# Side-chain swaps in an antibody Fv against a DUF1573 domain-containing protein

The target was a DUF1573 domain-containing protein.

Target sequence: MKKLLLLGLILFAGANLAKAQSAEFKFEKEVHDFGKIKEGVVATYDFKFTNVGDEPLIITNVTAPCGCTVPKWTKEPVKKGETGIVTVSYNSAGRPMPFNKNVTITSNTKTPTKVLYIKGEVEPATKPAGK

Starting Fv, with heavy and light chains each numbered sequentially: VH: QVQLQQSGAELVKPGASVKLSCKASGYDLNDGAMYWVKQRPGQGLEWIGEIIPVIDHANFNEKFKSKATLTVDKSSSTAYMQLSSLTSEDSAVYYCTRNAYDMYWGQGTLVTVSA VL: DIQMTQSPASLSVSVGETVTITCRASENIDDFLAWYQQKQGKSPQLLVYATSYLADGVPSRFSGSGSGTQYSLKINSLQSEDFGSYYCQHNYDRPVTFGGGTKLEIK

Folding the sequences together gives this model.
């Protein structure tokens, strides 16, 4: 009886300590499909999140794998229960092919490296190249 | 038809600033990025930076980050580049170009910095 | 920064010859490469984008190829109107950079 109660107390205390000192993302959506877009469009999507953790959420950086993808994000600390945005844009100019791109969010959350995805298909402009 | 009409030639003194304009017609500025490119006489092309109007964001070549400021006035469909603290090294033709597969270029603006 | 090494720096050739201009990127640019022609006193004009897509109105004697770090522009049966300067450009990452250029002179 005493040994089972002691083991339960240790596990509970350990879990509570880890949870009590962090910010935490909750995204409505982590993948966005633009579908078919015309070549030349800068397609943009706002990934909205809520801070469901106990500390203010700070995004320190958002990076992309190429210049084709441009992130913009909430710079201010996001308080507990409040929302922030990571905007991701894809410039389809000169890129007449399907895409699947990511952005990597660095933050003070329990998921210090969080990844979001965008995808779509690019329709060549109405003036197709001489192919 | 897409057109990019750039402002006229500038003759300016060292230490001054100049603001160049690039008026777009035939497309919506929000449909792409605008590049700015420098070409000194007898030399190649240098990318200064870009402005992405739909998200109100600019990216710069680090070489030009303290030299150039990029803005847009969406109501007039006009992009602007301001060059500050001009020196003789800034004497060049400056192009605006739409970053699209059809890559429309303005006619260029000659800036001459002369004491 | 991704450096674009373009060669040759200049060529003097006759009408009807075939010319190849090369461009080497210092790292992979994933086919995000364009070629421009610039006539003296004019703005650059797009020839090829995404390595091999020919821009509207560009004659079929122009072609682009390559992958990874190695790219080429080929001009078959060179015409007198083809003289000028040629530049490669990547838009894979920032800063966007251009090759040093190739001056093509026609005899």
């Amino acid at each position: 009886m005493k040994k089972l109660l002691l083991l339960g107390l240790i596990l509970f205390a350990g879990a509570n300590l880890a949870k009590a000192q962090s910010a935490e993302f909750k995204f409505e959506k982590e993948v966005h499909d633009f579908g078919k877009i015309k070549e030349g469009v800068v397609a943009t999507y706002d990934f909205k999140f809520t801070n469901v953790g106990d500390e203010p959420l700070i995004i320190t950086n958002v990076t992309a794998p190429c210049g084709c993808t441009v992130p913009k994000w909430t710079k201010e600390p996001v308080k507990k229960g409040e929302t922030g945005i990571v905007t991701v844009s894809y410039n389809s100019a000169g890129r007449p092919m399907p895409f699947n791109k990511n952005v990597t969010i660095t933050s003070n959350t329990k998921t210090p490296t969080k990844v979001l995805y965008i995808k779509g298909e690019v329709e060549p402009a109405t003036k197709p190249a001489g192919k | 038809q897409v057109q990019l009409q750039q402002s006229g030639a500038e003759l300016v003194k060292p230490g001054a600033s100049v603001k160049l304009s690039c008026k777009a017609s035939g497309y919506d500025l929000n449909d792409g990025a605008m590049y700015w490119v420098k070409q000194r006489p007898g030399q190649g092309l240098e990318w200064i930076g870009e402005i992405i109007p739909v998200i109100d964001h600019a990216n710069f070549n680090e070489k030009f980050k303290s030299k150039a400021t990029l803005t847009v006035d969406k109501s007039s469909s006009t992009a602007y580049m301001q060059l500050s603290s001009l020196t003789s090294e800034d004497s060049a033709v400056y192009y605006c170009t739409r970053n699209a597969y059809d890559m429309y270029w303005g006619q260029g603006t000659l800036v001459t910095v002369s004491a | 920064d991704i450096q674009m090494t373009q060669s040759p720096a200049s060529l003097s050739v006759s009408v009807g010859e075939t010319v190849t201009i090369t461009c080497r990127a210092s790292e992979n640019i994933d086919d995000f490469l364009a070629w421009y022609q610039q006539k003296q006193g004019k703005s650059p004009q797009l020839l090829v984008y995404a390595t091999s897509y020919l821009a509207d109105g560009v004659p079929s004697r122009f072609s682009g190829s390559g992958s990874g770090t190695q790219y080429s522009l080929k001009i078959n049966s060179l015409q007198s109107e083809d003289f000028g300067s040629y530049y490669c450009q990547h838009n894979y990452d920032r800063p966007v950079t251009f090759g040093g250029g190739t001056k093509l002179e026609i005899k």

Nothing here was measured: all structures and outcomes are computed predictions.

## Heavy D31→K

The predicted verdict on heavy D31→K was greatly improved binding. The starting design had no reliable placement on the target, whereas this variant settled with K31, in CDR-H1, hydrogen bonded backbone to backbone with target V42. Such a bond does not require lysine, so the benefit may have been indirect, perhaps from removing a negative charge near target E39. The swap was kept.

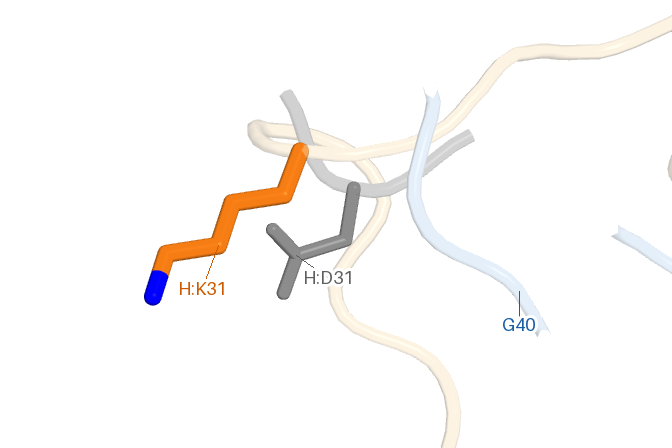
Heavy D31→K beside target G40, with the old side chain gray, the new one orange and the target's residues blue. The close-ups each come from a single predicted structure, whose polar contacts are dashed; the text follows the consensus of the predictions, so the two can differ.

## Heavy H57→Y, heavy A100→S and light F32→I

With heavy H57→Y, heavy A100→S and light F32→I, binding was predicted to be comparable to that of the best design so far. Heavy Y57 and S100 turned glancing contacts into packing against target V70 and A93 respectively, while light residue 32 moved from target C66 to R95 and M97. The pose shifted and other heavy-chain contacts disappeared, so gains and losses may have cancelled. The swaps were set aside.

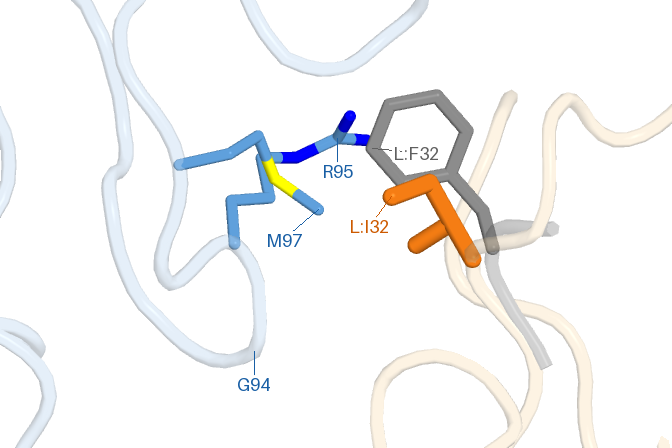
Light F32→I with target G94, R95 and M97, the old binder overlaid on the new pose.

## Heavy R98→N, heavy Y101→V and light R94→M

The variant with heavy R98→N, heavy Y101→V and light R94→M was predicted to underperform the best design so far. In CDR-H3, R98 had formed a salt bridge with target E39, which neutral asparagine could not replace, and residue 101 left target R95 for E39 and A125. Light M94 lost arginine's hydrogen bond to the target G67 backbone. Losing these polar contacts plausibly hurt, though no single swap could be blamed. None was kept.

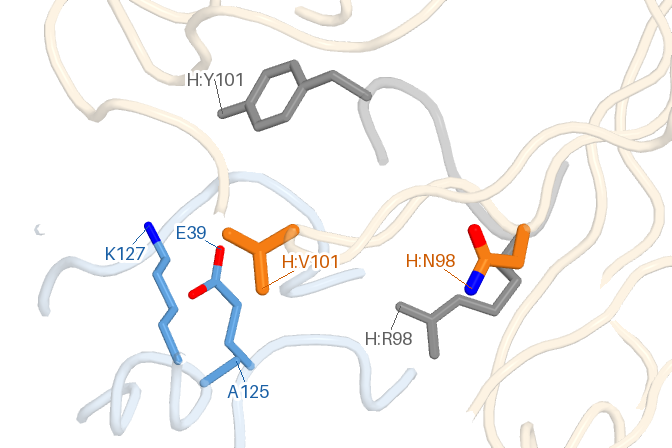
Heavy Y101→V and R98→N with target E39, A125 and K127, the old binder overlaid on the new pose.

## Heavy Y101→E

Against the best design so far, heavy Y101→E was predicted to leave a far poorer binder. Tyrosine had rested against target R95, while glutamate lay against target A93 and G94 in a shifted pose that lacked the salt bridge from heavy R98 to target E39. An acid might seem a natural partner for arginine, but the ring's packing apparently mattered more. Tyrosine stayed.

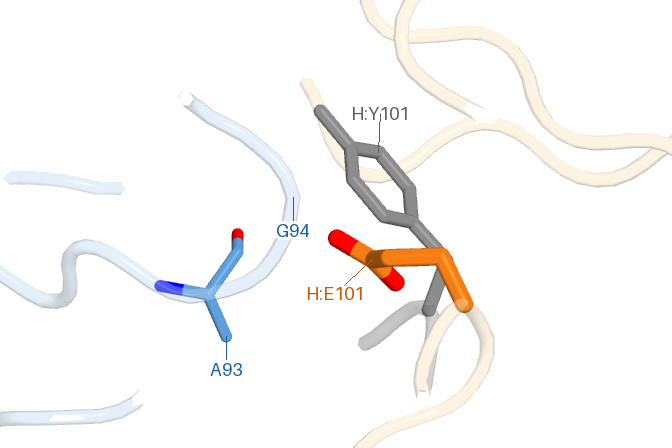
Heavy Y101→E with target A93 and G94, the old binder overlaid on the new pose.

## Heavy N59→V

In a word, the prediction for heavy N59→V was worse, and by a wide margin. This CDR-H2 asparagine had only grazed target V70, and valine made no lasting contact, so local contacts did not explain the drop. Heavy R98 and N99 lost their hydrogen bonds with target N91, suggesting an indirect effect. The swap was dropped.

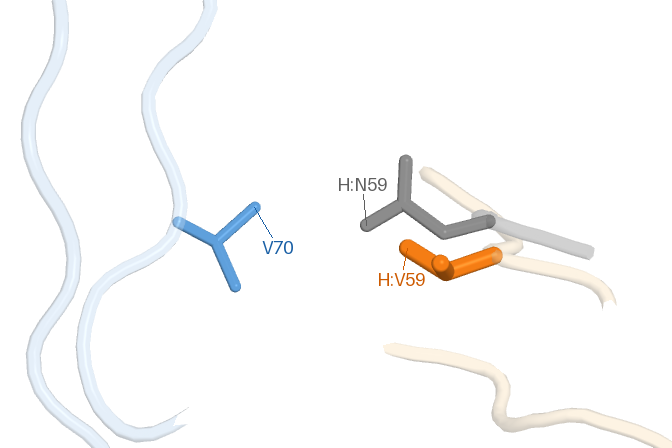
Heavy N59→V with target V70.

## Heavy N99→A, heavy Y101→E and light Y92→F

The computed verdict on heavy N99→A, heavy Y101→E and light Y92→F was reduced binding. Heavy N99 had hydrogen bonded with target N91, A93 and R95, which alanine's methyl group cannot do. Heavy E101 sat near the like charge of target E39, and the backbone hydrogen bond of light residue 92 moved from target C66 to G67. Lost bonds and repulsion were both plausible costs, and the variant was discarded.

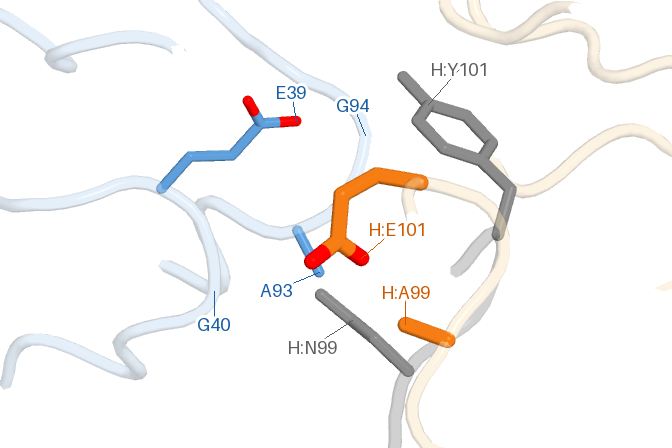
Heavy N99→A and Y101→E with target E39, G40, A93 and G94, the old binder overlaid on the new pose.

## Light S52→D

With light S52→D, binding was expected to be poorer. Neither residue at this CDR-L2 position held a contact with the target, yet heavy R98 lost its interactions with target E39, N91 and A93. A few contacts formed elsewhere, but nothing showed how the swap acted at a distance. Serine stayed.

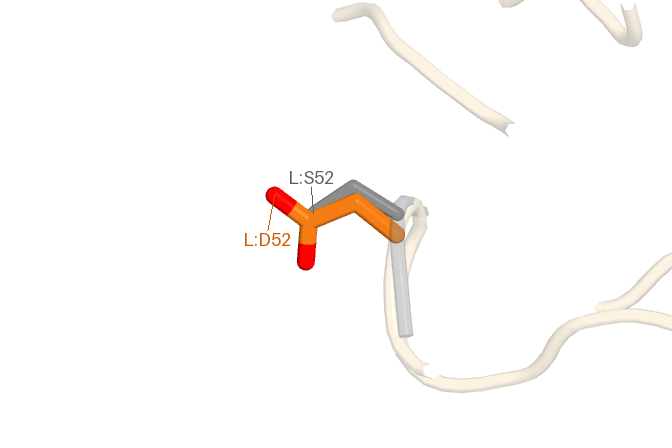
Light S52→D, the old binder overlaid on the new pose, with no target residue near enough to draw.

## Heavy G32→Y, heavy H57→Y and light F32→I

The variant with heavy G32→Y, heavy H57→Y and light F32→I was predicted to outbind the best design so far. In CDR-H1, glycine had merely brushed the target, whereas tyrosine lay against target G40 and V41. As the pose shifted, heavy Y57 met target V70, light I32 met target R95, and light Y49 gained contacts with target G94 and A125.

The latter two swaps had earlier made no clear difference alongside heavy A100→S, which pointed to heavy G32→Y as the likely contributor, at least in their company. A target glycine leaves its backbone exposed, offering a surface that a flat ring can cover. All three swaps were carried forward.

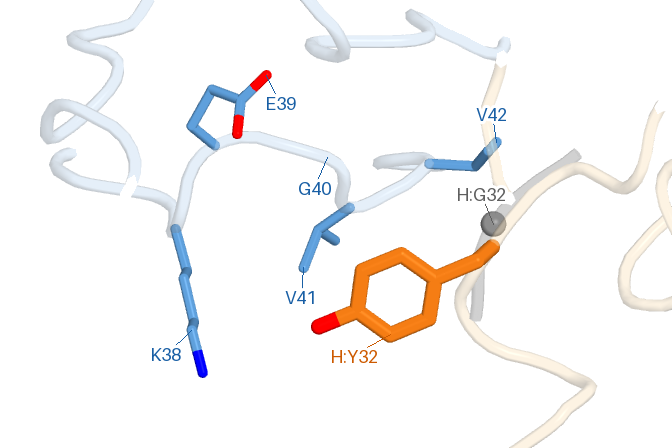
Heavy G32→Y with target K38, E39, G40, V41 and V42.

## Light Y49→A and Y53→D

Against the best design so far, light Y49→A and Y53→D were predicted to weaken binding greatly. Framework Y49 had covered target G94 and P96 and hydrogen bonded to the target A125 backbone, while Y53 in CDR-L2 also leaned on P96. Their replacements only skimmed the target. Aromatic rings pack well against proline, so removing both probably stripped away a useful patch. Both tyrosines were retained.

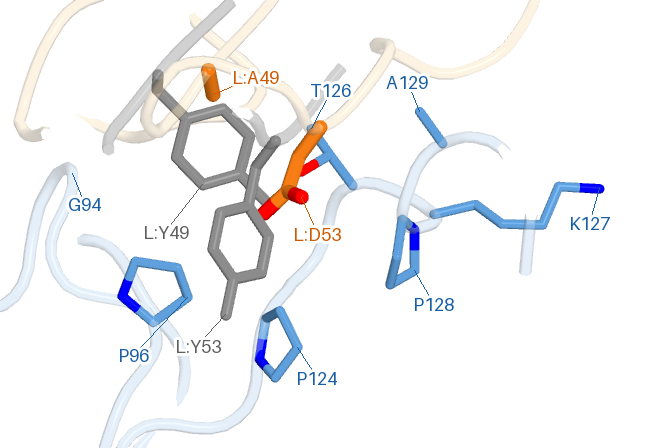
Light Y49→A and Y53→D with target residues including G94, P96 and T126.

## Heavy Y35→S, light N91→Y and light D93→W

Summed up briefly, the prediction for heavy Y35→S, light N91→Y and light D93→W was far worse. Heavy S35 lost a faint contact with target N91. In CDR-L3, Y91 added contacts with target G94, and W93 exchanged a hydrogen bond to target G67 for packing against P65 and C66. Meanwhile, heavy I55 slid off target V70 and K72. The added bulk, or a cavity left at heavy 35, may have disturbed the fit. None was kept.

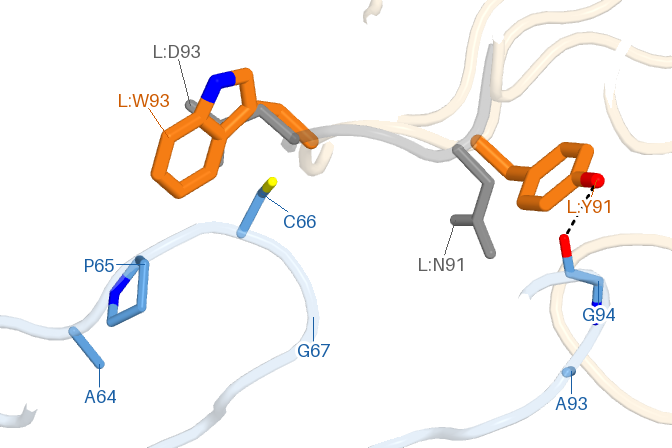
Light N91→Y and D93→W with target residues including P65, C66, G67 and G94.

## Light S52→D on the updated design

This time the predicted verdict on light S52→D was essentially unchanged binding. Serine had made no stable contact, while aspartate formed a backbone-to-backbone hydrogen bond with target A129, to no evident benefit. The same swap had hurt earlier, so its effect seemed to depend on the surrounding sequence and pose. It was not adopted.

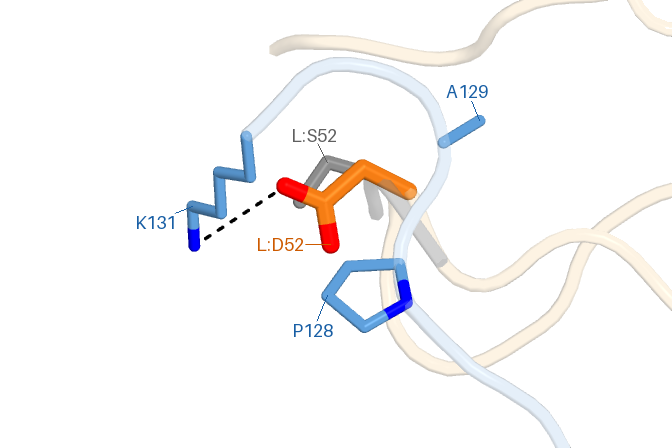
Light S52→D with target P128, A129 and K131.

## Heavy Y57→F, light A50→Y and light Y92→H

With heavy Y57→F, light A50→Y and light Y92→H, binding was expected to be comparable. Heavy F57 still lay against target V70, suggesting that this contact needed no hydroxyl. Light Y50 reached target M97 as well as P96, and light H92 bonded through its backbone to target R95, which tyrosine had only grazed. Heavy I55 lost its packing against target K72, perhaps offsetting those gains. The variant was set aside.

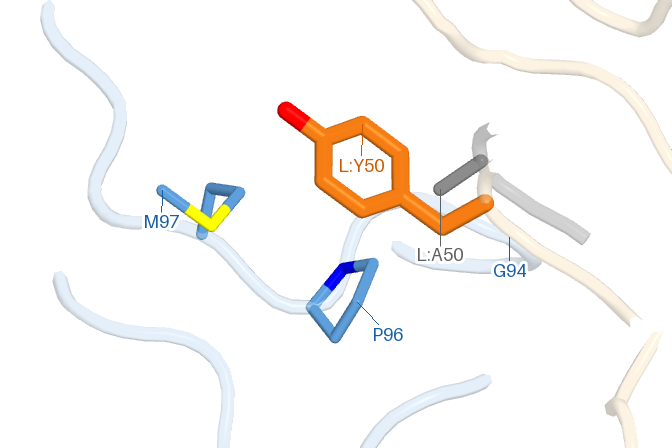
Light A50→Y with target G94, P96 and M97.

## Heavy N99→P and A100→G

The variant with heavy N99→P and A100→G was predicted to bind better than the best design so far. By now, heavy N99 had lost its earlier hydrogen bonds and simply rested against target A93. Proline did likewise, while glycine brushed target E39, G40 and A93 where alanine had held no contact. These small differences explained little, but rigid proline beside flexible glycine may have favored a suitable CDR-H3 turn. Both swaps were carried forward.

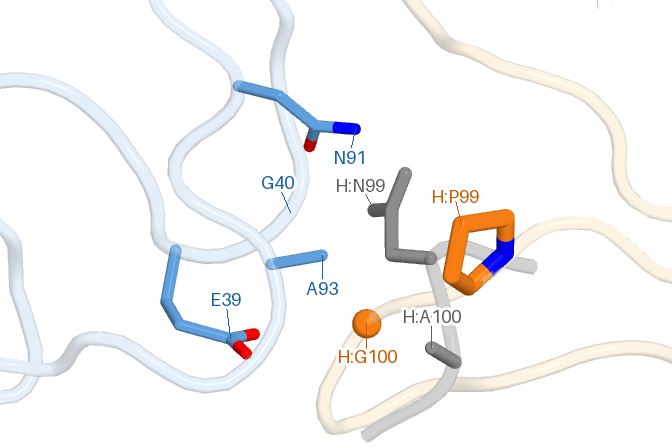
Heavy N99→P and A100→G with target E39, G40, N91 and A93.

## Heavy Y32→W and light Y53→V

Against the best design so far, heavy Y32→W and light Y53→V were predicted to leave a much poorer binder. Tryptophan preserved the packing against target G40 and V41, but the short valine no longer reached target P96. That loss was a plausible cause, although a cost from the larger ring could not be excluded. Neither was kept.

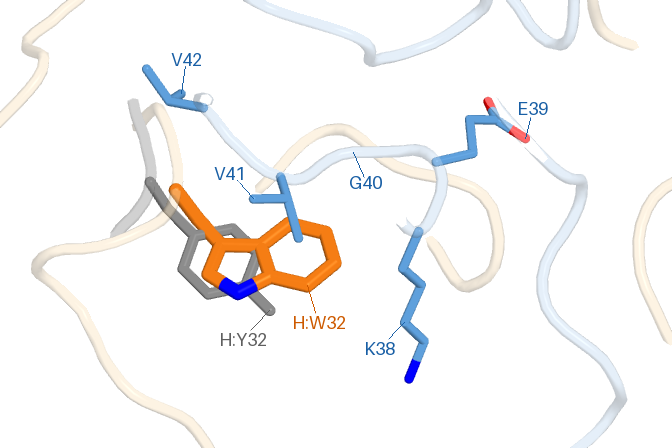
Heavy Y32→W with target K38, E39, G40, V41 and V42.

## Heavy I55→L, light S52→L and light D93→L

One word for the computed effect of heavy I55→L, light S52→L and light D93→L was worse. In CDR-H2, L55 still touched target V70 and added S89, but lacked isoleucine's backbone hydrogen bond to target K72. Light L52 gained a backbone bond with target A129, and light L93 moved from grazing target G67 to packing against C66. Different branching at heavy 55 may have displaced that loop, but the swap was not tested alone. All three were dropped.

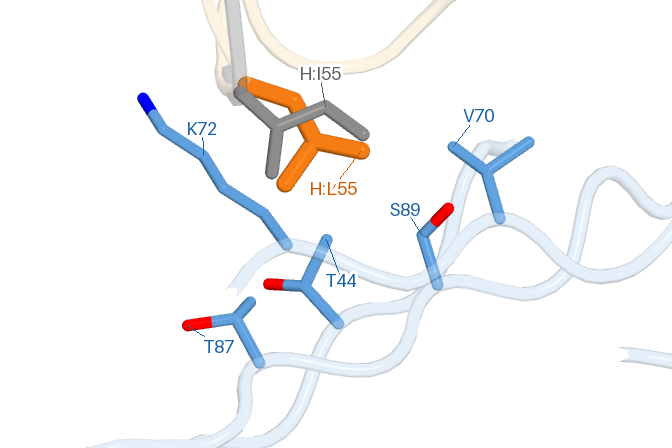
Heavy I55→L with target T44, V70, K72, T87 and S89.

## Light Y92→F

The modelled verdict on light Y92→F was about the same binding. Both residues hydrogen bonded to target R95 through their backbone, so the tyrosine hydroxyl appeared dispensable. The best design so far stood.

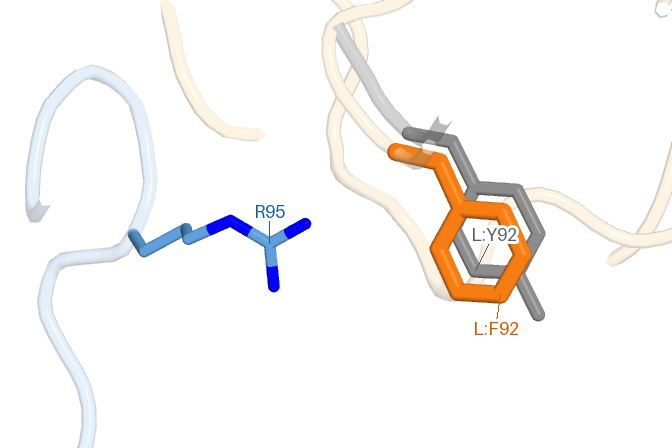
Light Y92→F with target R95.

## The resulting design and what the target wants

The best design overall carried heavy D31→K, G32→Y, H57→Y, N99→P and A100→G, plus light F32→I. It had a confidently modelled interface and was predicted to bind far better than the start.

Final sequence: VH: QVQLQQSGAELVKPGASVKLSCKASGYDLNKYAMYWVKQRPGQGLEWIGEIIPVIDYANFNEKFKSKATLTVDKSSSTAYMQLSSLTSEDSAVYYCTRPGYDMYWGQGTLVTVSA VL: DIQMTQSPASLSVSVGETVTITCRASENIDDILAWYQQKQGKSPQLLVYATSYLADGVPSRFSGSGSGTQYSLKINSLQSEDFGSYYCQHNYDRPVTFGGGTKLEIK

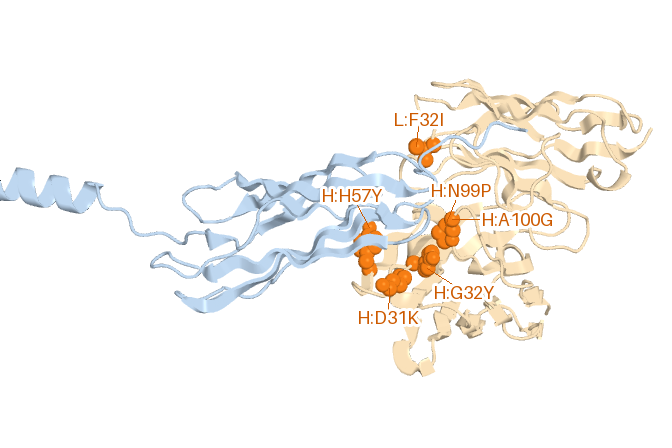
The whole final complex, with the target pale blue, the binder pale orange and side chains that differ from the start as orange spheres.

Along target K38 to V42, the predictions favored lysine over aspartate at heavy 31, whose backbone paired with V42, and tyrosine at heavy 32 to cover G40 and V41. Heavy Y101 lay against target K38 and E39, and heavy D102 formed a salt bridge with K38. Heavy R98 ended near that same positive charge, so its early salt bridge was not a lasting requirement.

Around target A93 to M97, they favored proline and glycine together at heavy 99 and 100, and aromatic rings at light 49 and 53 against P96. Light I32 and A50 added nonpolar packing, while light N91 and Y92 supplied hydrogen bonds. At target V70, the favored design offered isoleucine at heavy 55 and a ring at heavy 57.

The predictions argued against glutamate at heavy 101 and valine at heavy 59, each tested alone in the earlier pose. Less directly, combined swaps warned against shrinking light 49 and 53 or crowding light 91 and 93 with large rings.